# Substitutions in a minibinder against a Lactobacillus ImmA/IrrE family metallo-endopeptidase

The target is an ImmA/IrrE family metallo-endopeptidase from Lactobacillus.

Target sequence: MTTAEQNRQELIDWLLAYAKKHEIVVEFVDVNPTYRPLSLKQHRLAIININWYRPEEVPFSIGHEIGHIMLANGDLDSHRNQTFAGHNSEEDPADIFSVKLIYDYSCRKGDCFEEPGLFMQSYGIPDRVTDITKELFKRK

Starting binder sequence: MFLRAFRTFEERVKKTGGISKKERKQIVSLFKELFEANEKSSKKKKIDEETKKEIIKRLEELEK

Computed backbone of the complex, before any changes:
Amino acid sequence: MTTAEQNRQELIDWLLAYAKKHEIVVEFVDVNPTYRPLSLKQHRLAIININWYRPEEVPFSIGHEIGHIMLANGDLDSHRNQTFAGHNSEEDPADIFSVKLIYDYSCRKGDCFEEPGLFMQSYGIPDRVTDITKELFKRK
Amino acid sequence: MFLRAFRTFEERVKKTGGISKKERKQIVSLFKELFEANEKSSKKKKIDEETKKEIIKRLEELEK
Repeated sequence: MTTAEQNRQELIDWLLAYAKKHEIVVEFVDVNPTYRPLSLKQHRLAIININWYRPEEVPFSIGHEIGHIMLANGDLDSHRNQTFAGHNSEEDPADIFSVKLIYDYSCRKGDCFEEPGLFMQSYGIPDRVTDITKELFKRK
Repeated sequence: MFLRAFRTFEERVKKTGGISKKERKQIVSLFKELFEANEKSSKKKKIDEETKKEIIKRLEELEK
């Protein structure tokens, strides 16, 4: 296992501990590489494809699905994640949730990046949330 | 494997007394998508048809 794979697994383990603390179960499936992650919000269950074609993104996907579950059920952090980026899609709040959660992890590890690009590269944050991530870094 | 995901879902639903007909239809569709995703994987052991039928049967039994 490479160093990058070890770091990714450490982040995954931290996210799973976070989920467990909040009574969320994350189950991994190993299926075709383009099967997208999903959440069963009413049942607090996330299904994550461990064979995703961009494996560096798996931690972000876990945080995203946790976000869907937390936000749907009005859990403690949900009000902080509403629409600060001006997007009205359901996905934007879960994207914000995941970026914030992983950024918190990075700071706990001592990385606490000053620049969004290096954070995104280091923690597998997908390019599609670049604008959201830049906004978060302006406000930190 | 998604068999664990099914068992987890089944246990959580049993604790809450079942699911509606609408939710059952949605969940059956989701598991059928997972079956297709498994079939499309070139590197993974395929789920046999008997197992798929048992999962569908048990999902239908969760309807309250």

All structures, and all gains, losses and neutral effects on binding, are computed rather than measured.

## L34F

The starting design is the first baseline. Its L34, in helix 2, rests against target Y35. The L34F mutant is predicted to bind the target less tightly than the baseline. It cannot be placed reliably on the target, so its contacts are unknown; a rigid aromatic ring may fit beside Y35 less readily than leucine. L34 is retained.

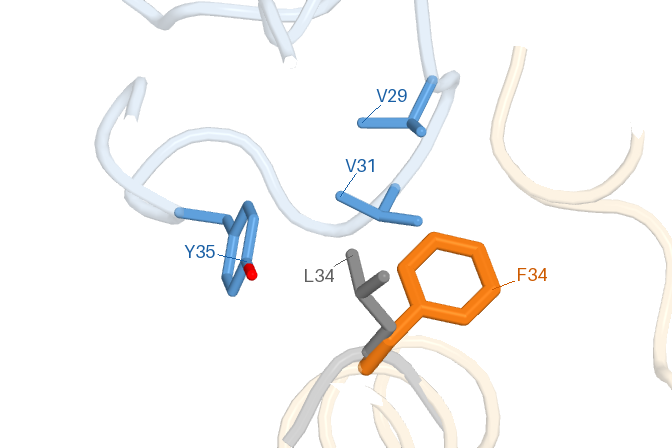
L34F overlaid on the baseline pose near target V29, V31 and Y35, with the old side chain gray, the new one orange and target residues blue. These views use one predicted model apiece and draw its polar contacts as dashes; the discussion ignores those that don't recur across predictions.

## F2W and R4N

In helix 1, binder F2 grazes target V29 and V31, while R4 forms a salt bridge with target E27. In the presence of F2W and R4N, predicted binding appears diminished. No dependable binding mode emerges. Loss of the charge pair or the bulk of tryptophan could be responsible, and neither substitution is kept.

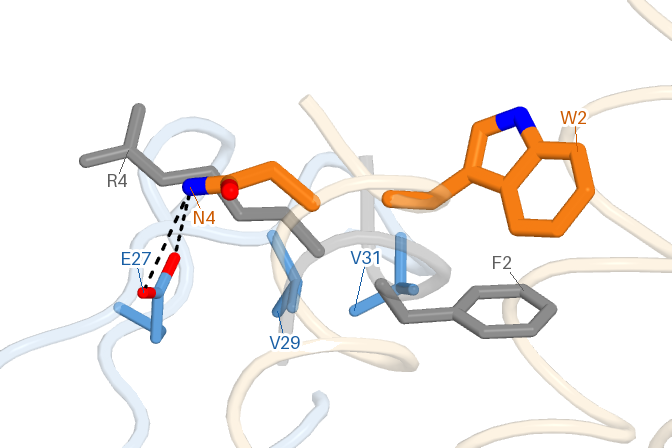
R4N and F2W with target E27, V29 and V31.

## E33I and S41T

Binder E33, in helix 2, lightly contacts target Y35, and S41, in the following loop, lies against target V31. With E33I and S41T, computed binding deteriorates versus the baseline, which stands. The mutant's placement is uncertain. Both new side chains are β-branched and may strain the local backbone, but their effects cannot be separated.

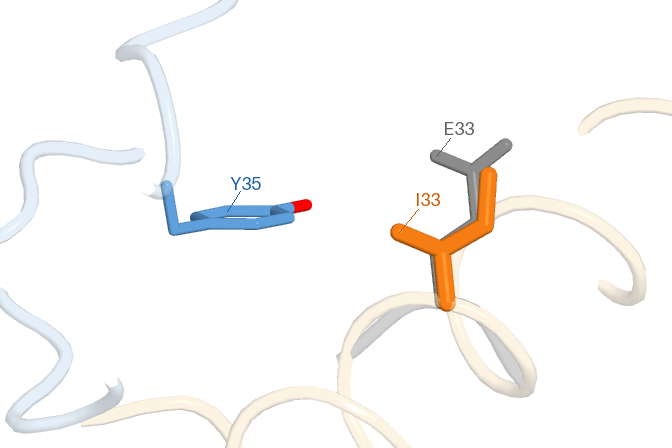
E33I overlaid on the baseline pose beside target Y35.

## M1W and K44E

The binder's N-terminal M1 brushes target F28, while its loop residue K44 has no persistent partner on the target. Relative to the baseline, M1W with K44E seems to disfavor complex formation in the model. The geometry is too uncertain to reveal why, and both substitutions are dropped.

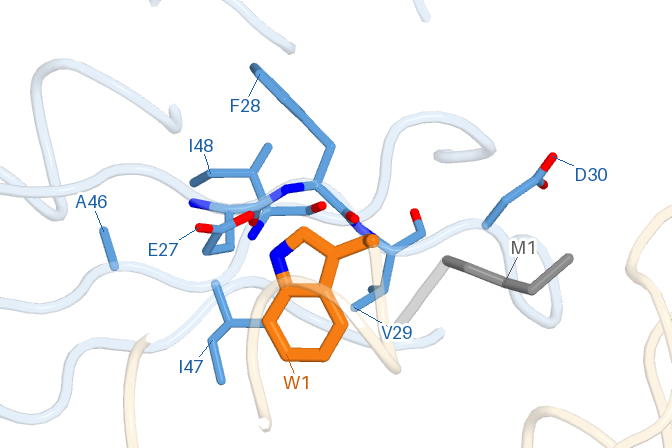
M1W overlaid on the baseline pose with target E27, F28, V29, D30, A46, I47 and I48.

## F2L and L34F

This mutant alters binder F2, at the margin of target V29 and V31, together with L34, which meets target Y35. Bearing F2L and L34F, the binder is expected to bind less strongly. Its position on the target is unresolved. L34F is unfavorable alone and may suffice to explain the result, leaving the effect of F2L open. The baseline is unchanged.

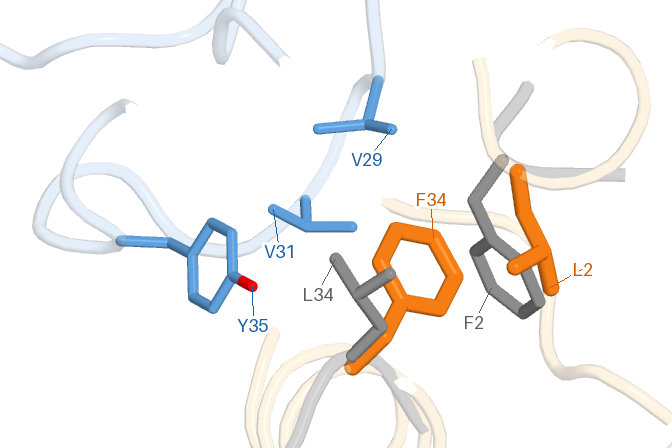
L34F and F2L overlaid on the baseline pose with target V29, V31 and Y35.

## S41N and T51E

Binder S41 contacts target V31, whereas T51, in helix 3, makes no lasting target contact. What S41N and T51E do to predicted binding is essentially nothing. N41 stays against V31 and hydrogen-bonds to its backbone. Binder L30 gains target L40, but binder F9 loses target L45, so the changes may offset one another. The pair is not carried forward.

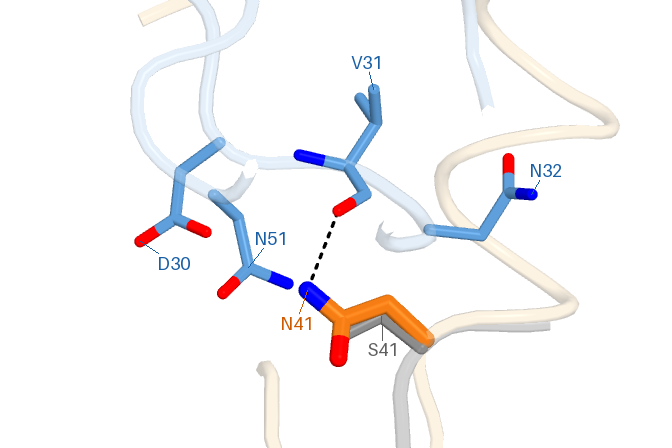
S41N with target D30, V31, N32 and N51.

## E33Y

E33Y places an aromatic ring where binder E33 only skims target Y35. The modelled complex with this mutant is less tight than that with the baseline. No reliable arrangement is obtained. Since the E33I-containing mutant also falls short, this position may prefer a flexible, charged side chain to a more hydrophobic one. E33 stays.

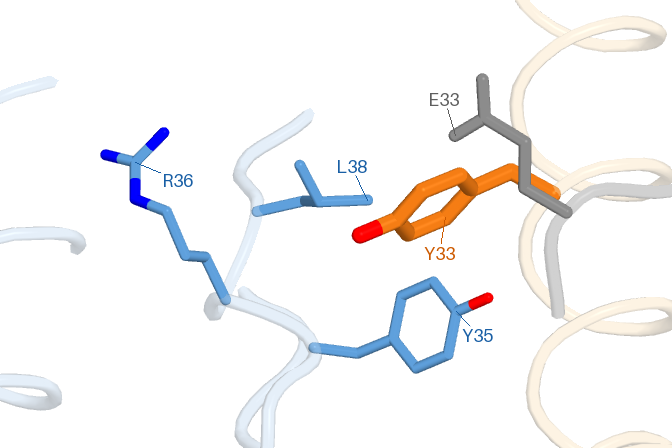
E33Y with target Y35, R36 and L38.

## M1S and K57R

Binder M1 makes marginal contact with target F28, and K57, in helix 3, has no stable target contact. With M1S and K57R present, predicted binding appears greatly enhanced, and this mutant becomes the baseline.

S1 forms a main-chain hydrogen bond with the backbone of F28, in a target strand. Binder R12 gains packing against target V25 and H43 and a bond to the target R44 backbone. Binder F9 and E23 lose contacts with H43, and binder A37 loses its backbone bond to target N32. A small first residue plausibly lets the main chain approach the strand, although M1S is not tested apart from K57R.

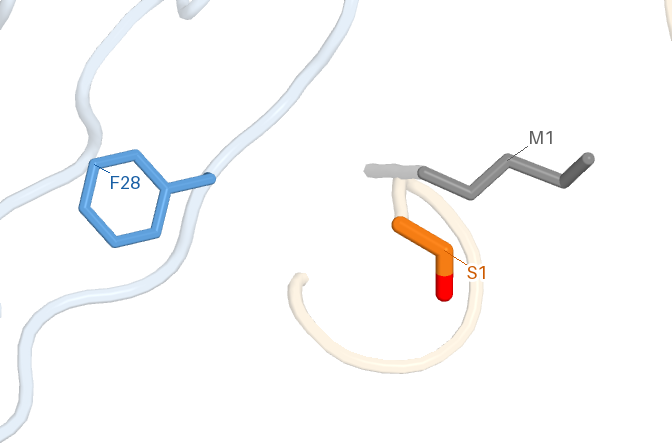
M1S beside target F28.

## A5L

Binder A5, in helix 1, sits against target E27. Relative to the baseline, A5L is predicted to favor complex formation. L5 keeps the E27 contact and reaches target L45 and I47, probably covering a hydrophobic strand surface that alanine is too short to reach. Binder F2, F9 and L30 gain contacts with target V29, H43 and L38, respectively, while binder R12 and T16 lose contacts with H43. A5L joins the baseline.

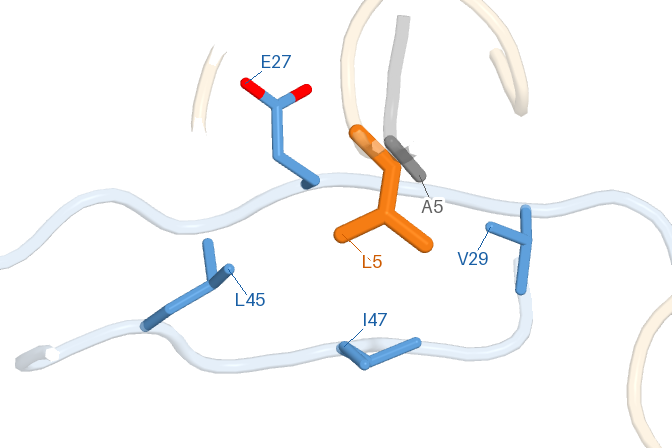
A5L with target E27, V29, L45 and I47.

## F9V and L34A

Binder F9, in helix 1, lies across target L40, H43 and L45, and binder L34 meets target Y35. Carrying F9V and L34A, the binder is predicted to bind far less strongly. V9 scarcely reaches L40 and L45, and A34 only grazes target V31. The binder shifts, and its S1, F2 and R4 lose contacts along the target strand. Shrinking hydrophobic side chains on both helices likely removes support for the original orientation. Neither substitution is kept.

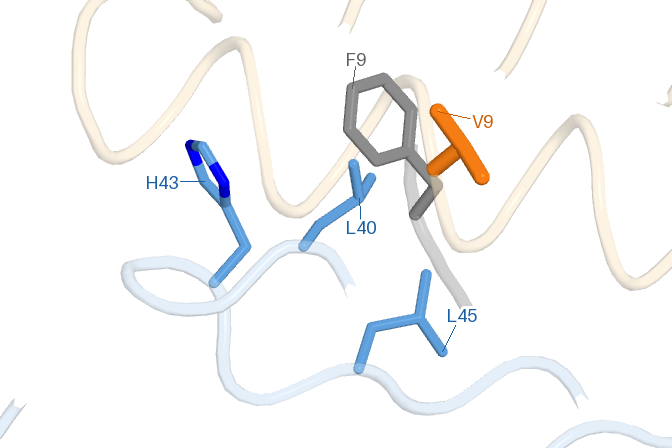
F9V with target L40, H43 and L45.

## F9V and S29D

F9V again removes the ring that contacts target L40, H43 and L45, now alongside S29D at a helix 2 position with no regular target partner. The computed effect of this pair is to reduce binding sharply. V9 makes only glancing contacts, D29 brushes target Y35, and the binder shifts with the same N-terminal losses. The recurrence with L34 intact points to F9V as the likely cause, though it is never tested alone. The baseline stands.

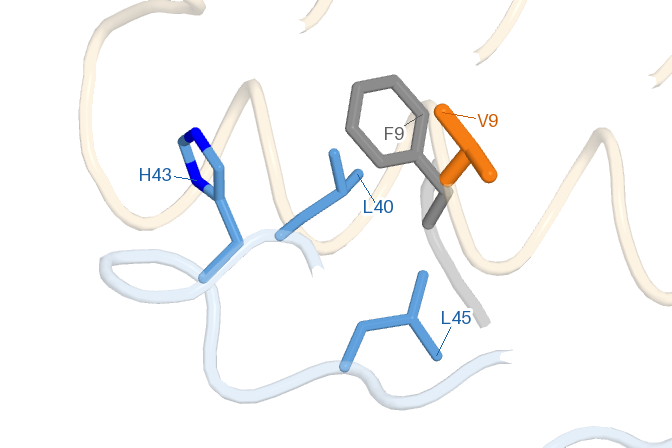
F9V, from the mutant also carrying S29D, with target L40, H43 and L45.

## V13A and S42P

Binder V13, in helix 1, and S42, in the loop after helix 2, lightly touch target H43 and N51, respectively. The complex with the V13A and S42P mutant is predicted to be tighter than that with the baseline, and both substitutions are carried forward.

A13 has no sustained target contact, whereas P42 settles against target P33 and N51, and binder S41 gains packing with target D30. Binder F9, I27 and K43 lose target L45, L40 and N51, respectively. Proline may stiffen the loop while adding nonpolar surface, but V13A could also contribute.

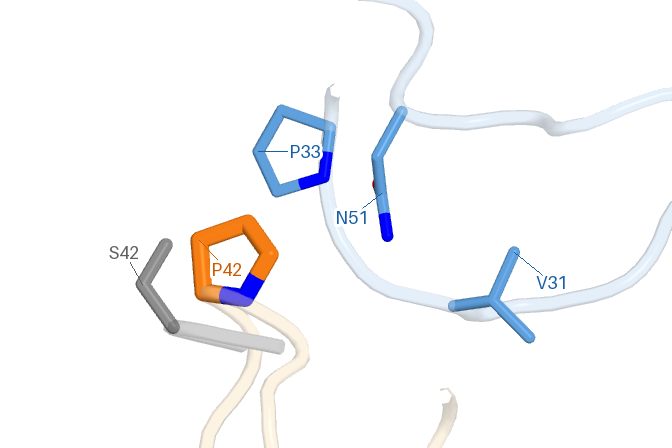
S42P with target V31, P33 and N51.

## E23I and E33I

In helix 2, binder E23 skims target Q42 and H43, while E33 now lies against target Y35 and hydrogen-bonds to it. In the presence of E23I and E33I, modelled binding appears greatly diminished. I23 contacts target L40, and I33 contacts target V31 and Y35 without the hydrogen bond. The binder shifts: S1 loses its bond to target F28, and L5 and T8 leave target L45. The new hydrophobic contacts may come at the expense of helix 1 alignment. Both glutamates are retained.

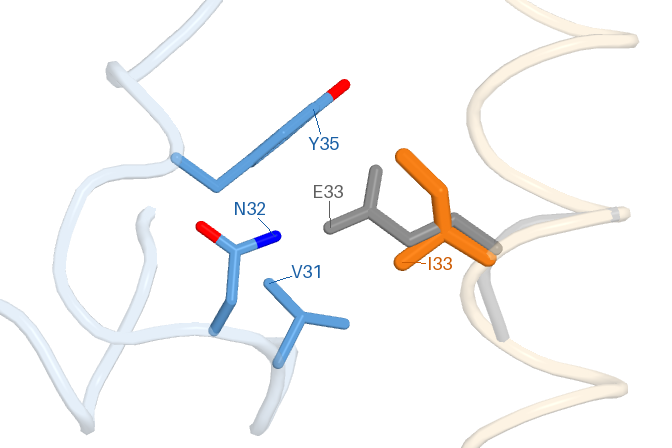
E33I with target V31, N32 and Y35, the baseline binder overlaid on the mutant's pose.

## N38V and S41W

Binder N38, in helix 2, hydrogen-bonds to the target D30 backbone. Binder S41 bonds to target D30 and N51 and also touches V31. With N38V and S41W, predicted binding deteriorates markedly versus the baseline. V38 hardly reaches D30 and V31, while W41 spreads over target V31, N32, P33 and N51 without serine's bonds. Binder P42 loses P33, and binder R12 loses its bond to target R44. Added bulk seems a poor replacement for polar contacts at this loop, and the pair is discarded.

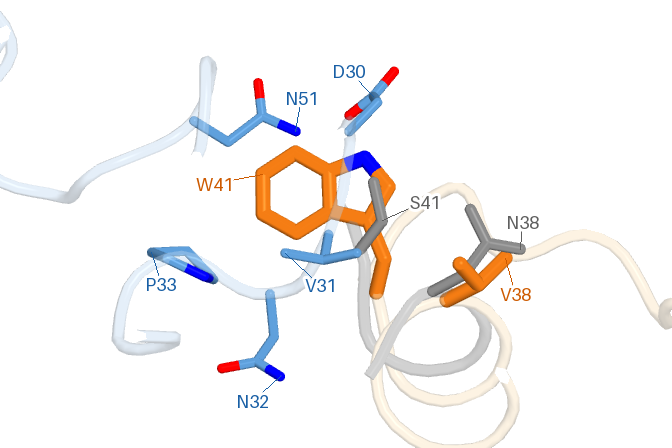
S41W and N38V with target D30, V31, N32, P33 and N51.

## S41H

Here binder S41, which engages target D30, V31 and N51, changes alone. Bearing S41H, the binder is expected to bind the target less strongly. H41 preserves serine's contacts, but binder N38 and R12 lose their bonds to the backbones of target D30 and R44, and binder P42 loses target P33. The larger ring may displace its neighbors, outweighing packing gained by binder T8, F9 and I27. S41 is kept.

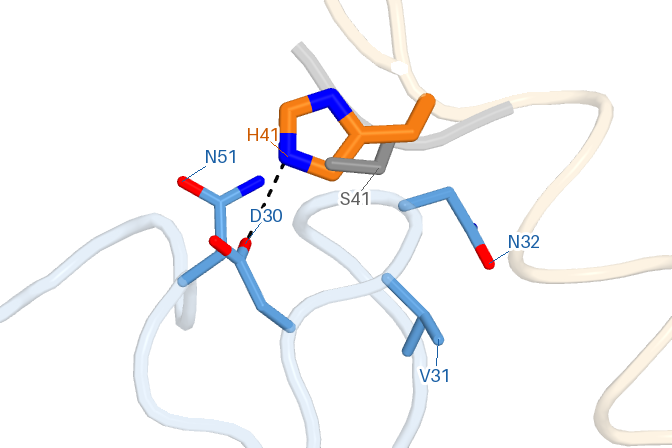
S41H with target D30, V31, N32 and N51.

## R4S and P42N

Binder R4 forms a salt bridge with target E27, and P42 rests on target P33 and N51. Relative to the baseline, R4S with P42N seems to leave computed complex formation about the same. S4 hydrogen-bonds to E27 and N42 to N51, while binder F9 and K43 regain target L45 and N51. These contacts may compensate for those removed. The baseline is not replaced.

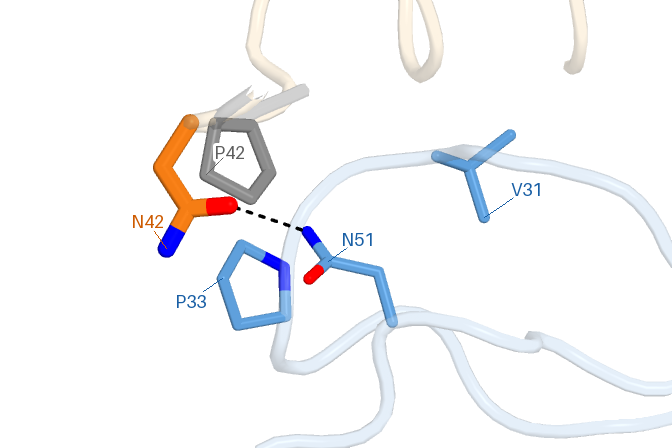
P42N with target V31, P33 and N51.

## T8M and L30V

Binder T8, in helix 1, contacts target V25 and L45, and L30, in helix 2, contacts target L38 and L40. The predicted effect of T8M and L30V is a large reduction in binding. M8 keeps threonine's partners, but V30 no longer reaches L38. Binder R12 loses its bonds to the backbones of target E23 and R44, and binder N38 its bond to target D30. Crowding by methionine, the shorter reach of valine, or both may be responsible. Neither is adopted.

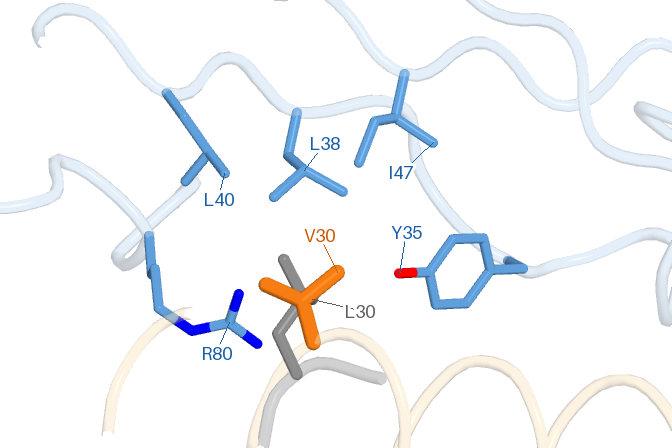
L30V with target Y35, L38, L40, I47 and R80.

## S1M and R12Q

Binder S1 pairs with the target F28 backbone, and R12, in helix 1, hydrogen-bonds to the backbones of target E23, H43 and R44. The complex with the S1M and R12Q mutant is modelled as far less tight than that with the baseline. M1 lies against target V29 and D30 without the F28 bond. Q12 touches target V25 and H43 but bonds only to H43, probably because glutamine lacks arginine's length and array of donors. Either loss could matter, and both substitutions are set aside.

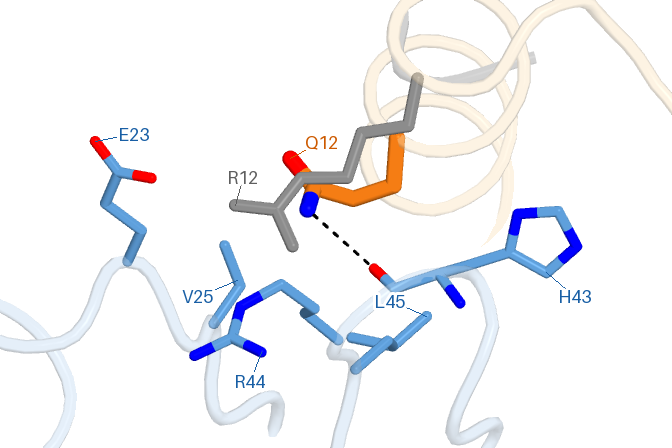
R12Q with target E23, V25, H43, R44 and L45.

## F2Y and E23R

Binder F2 rests against target V29, and binder E23 lies at the fringe of target Q42 and H43. With F2Y and E23R present, predicted binding appears diminished. Y2 keeps V29 and adds a hydrogen bond to the target D30 backbone, while R23 bonds to Q42 and H43. These contacts do not explain the decline, and the baseline stands.

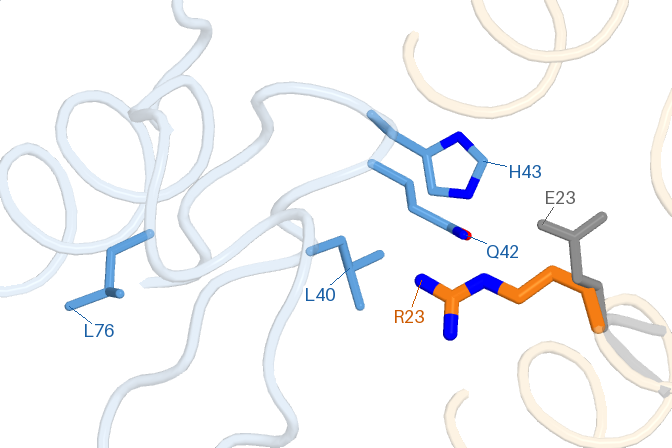
Binder E23R with target L40, Q42, H43 and L76.

## Final design and target preferences

The best design carries M1S, A5L, V13A, S42P and K57R, and is predicted to bind far better than the starting binder.

Final binder sequence: SFLRLFRTFEERAKKTGGISKKERKQIVSLFKELFEANEKSPKKKKIDEETKKEIIRRLEELEK

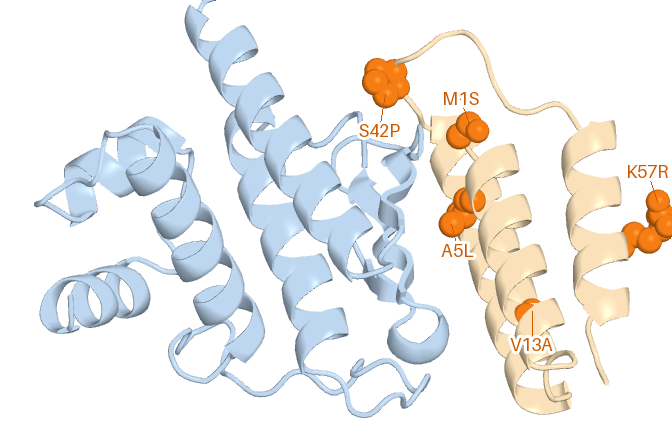
The whole final complex, with the target pale blue, the binder pale orange and side chains that differ from the start as orange spheres.

The predictions favor hydrophobic coverage of the target's strands. Binder L5 covers target L45 and I47, F9 covers L40 and H43, and L30 covers L38 and L40, supported by binder F2 on target V29 and binder T8 on target V25 and L45. Leucine at position 5 is the only improvement isolated as a single substitution.

They also favor hydrogen bonds to the target backbone around this patch, from a small residue at binder position 1, arginine at 12 and asparagine at 38. Position 4 appears to accept arginine or serine as a partner for target E27. Along the target loop from D30 to Y35, the preferred binder residues are glutamate at 33, leucine at 34, a compact polar residue at 41 and proline, or possibly asparagine, at 42, with the unvaried A37 also in contact.

The predictions argue against aromatic rings at binder positions 33, 34 and 41 and, on the evidence of paired substitutions, against shortening F9, R12 or L30. New contacts tend not to improve computed binding when existing backbone hydrogen bonds are lost and the binder moves out of register.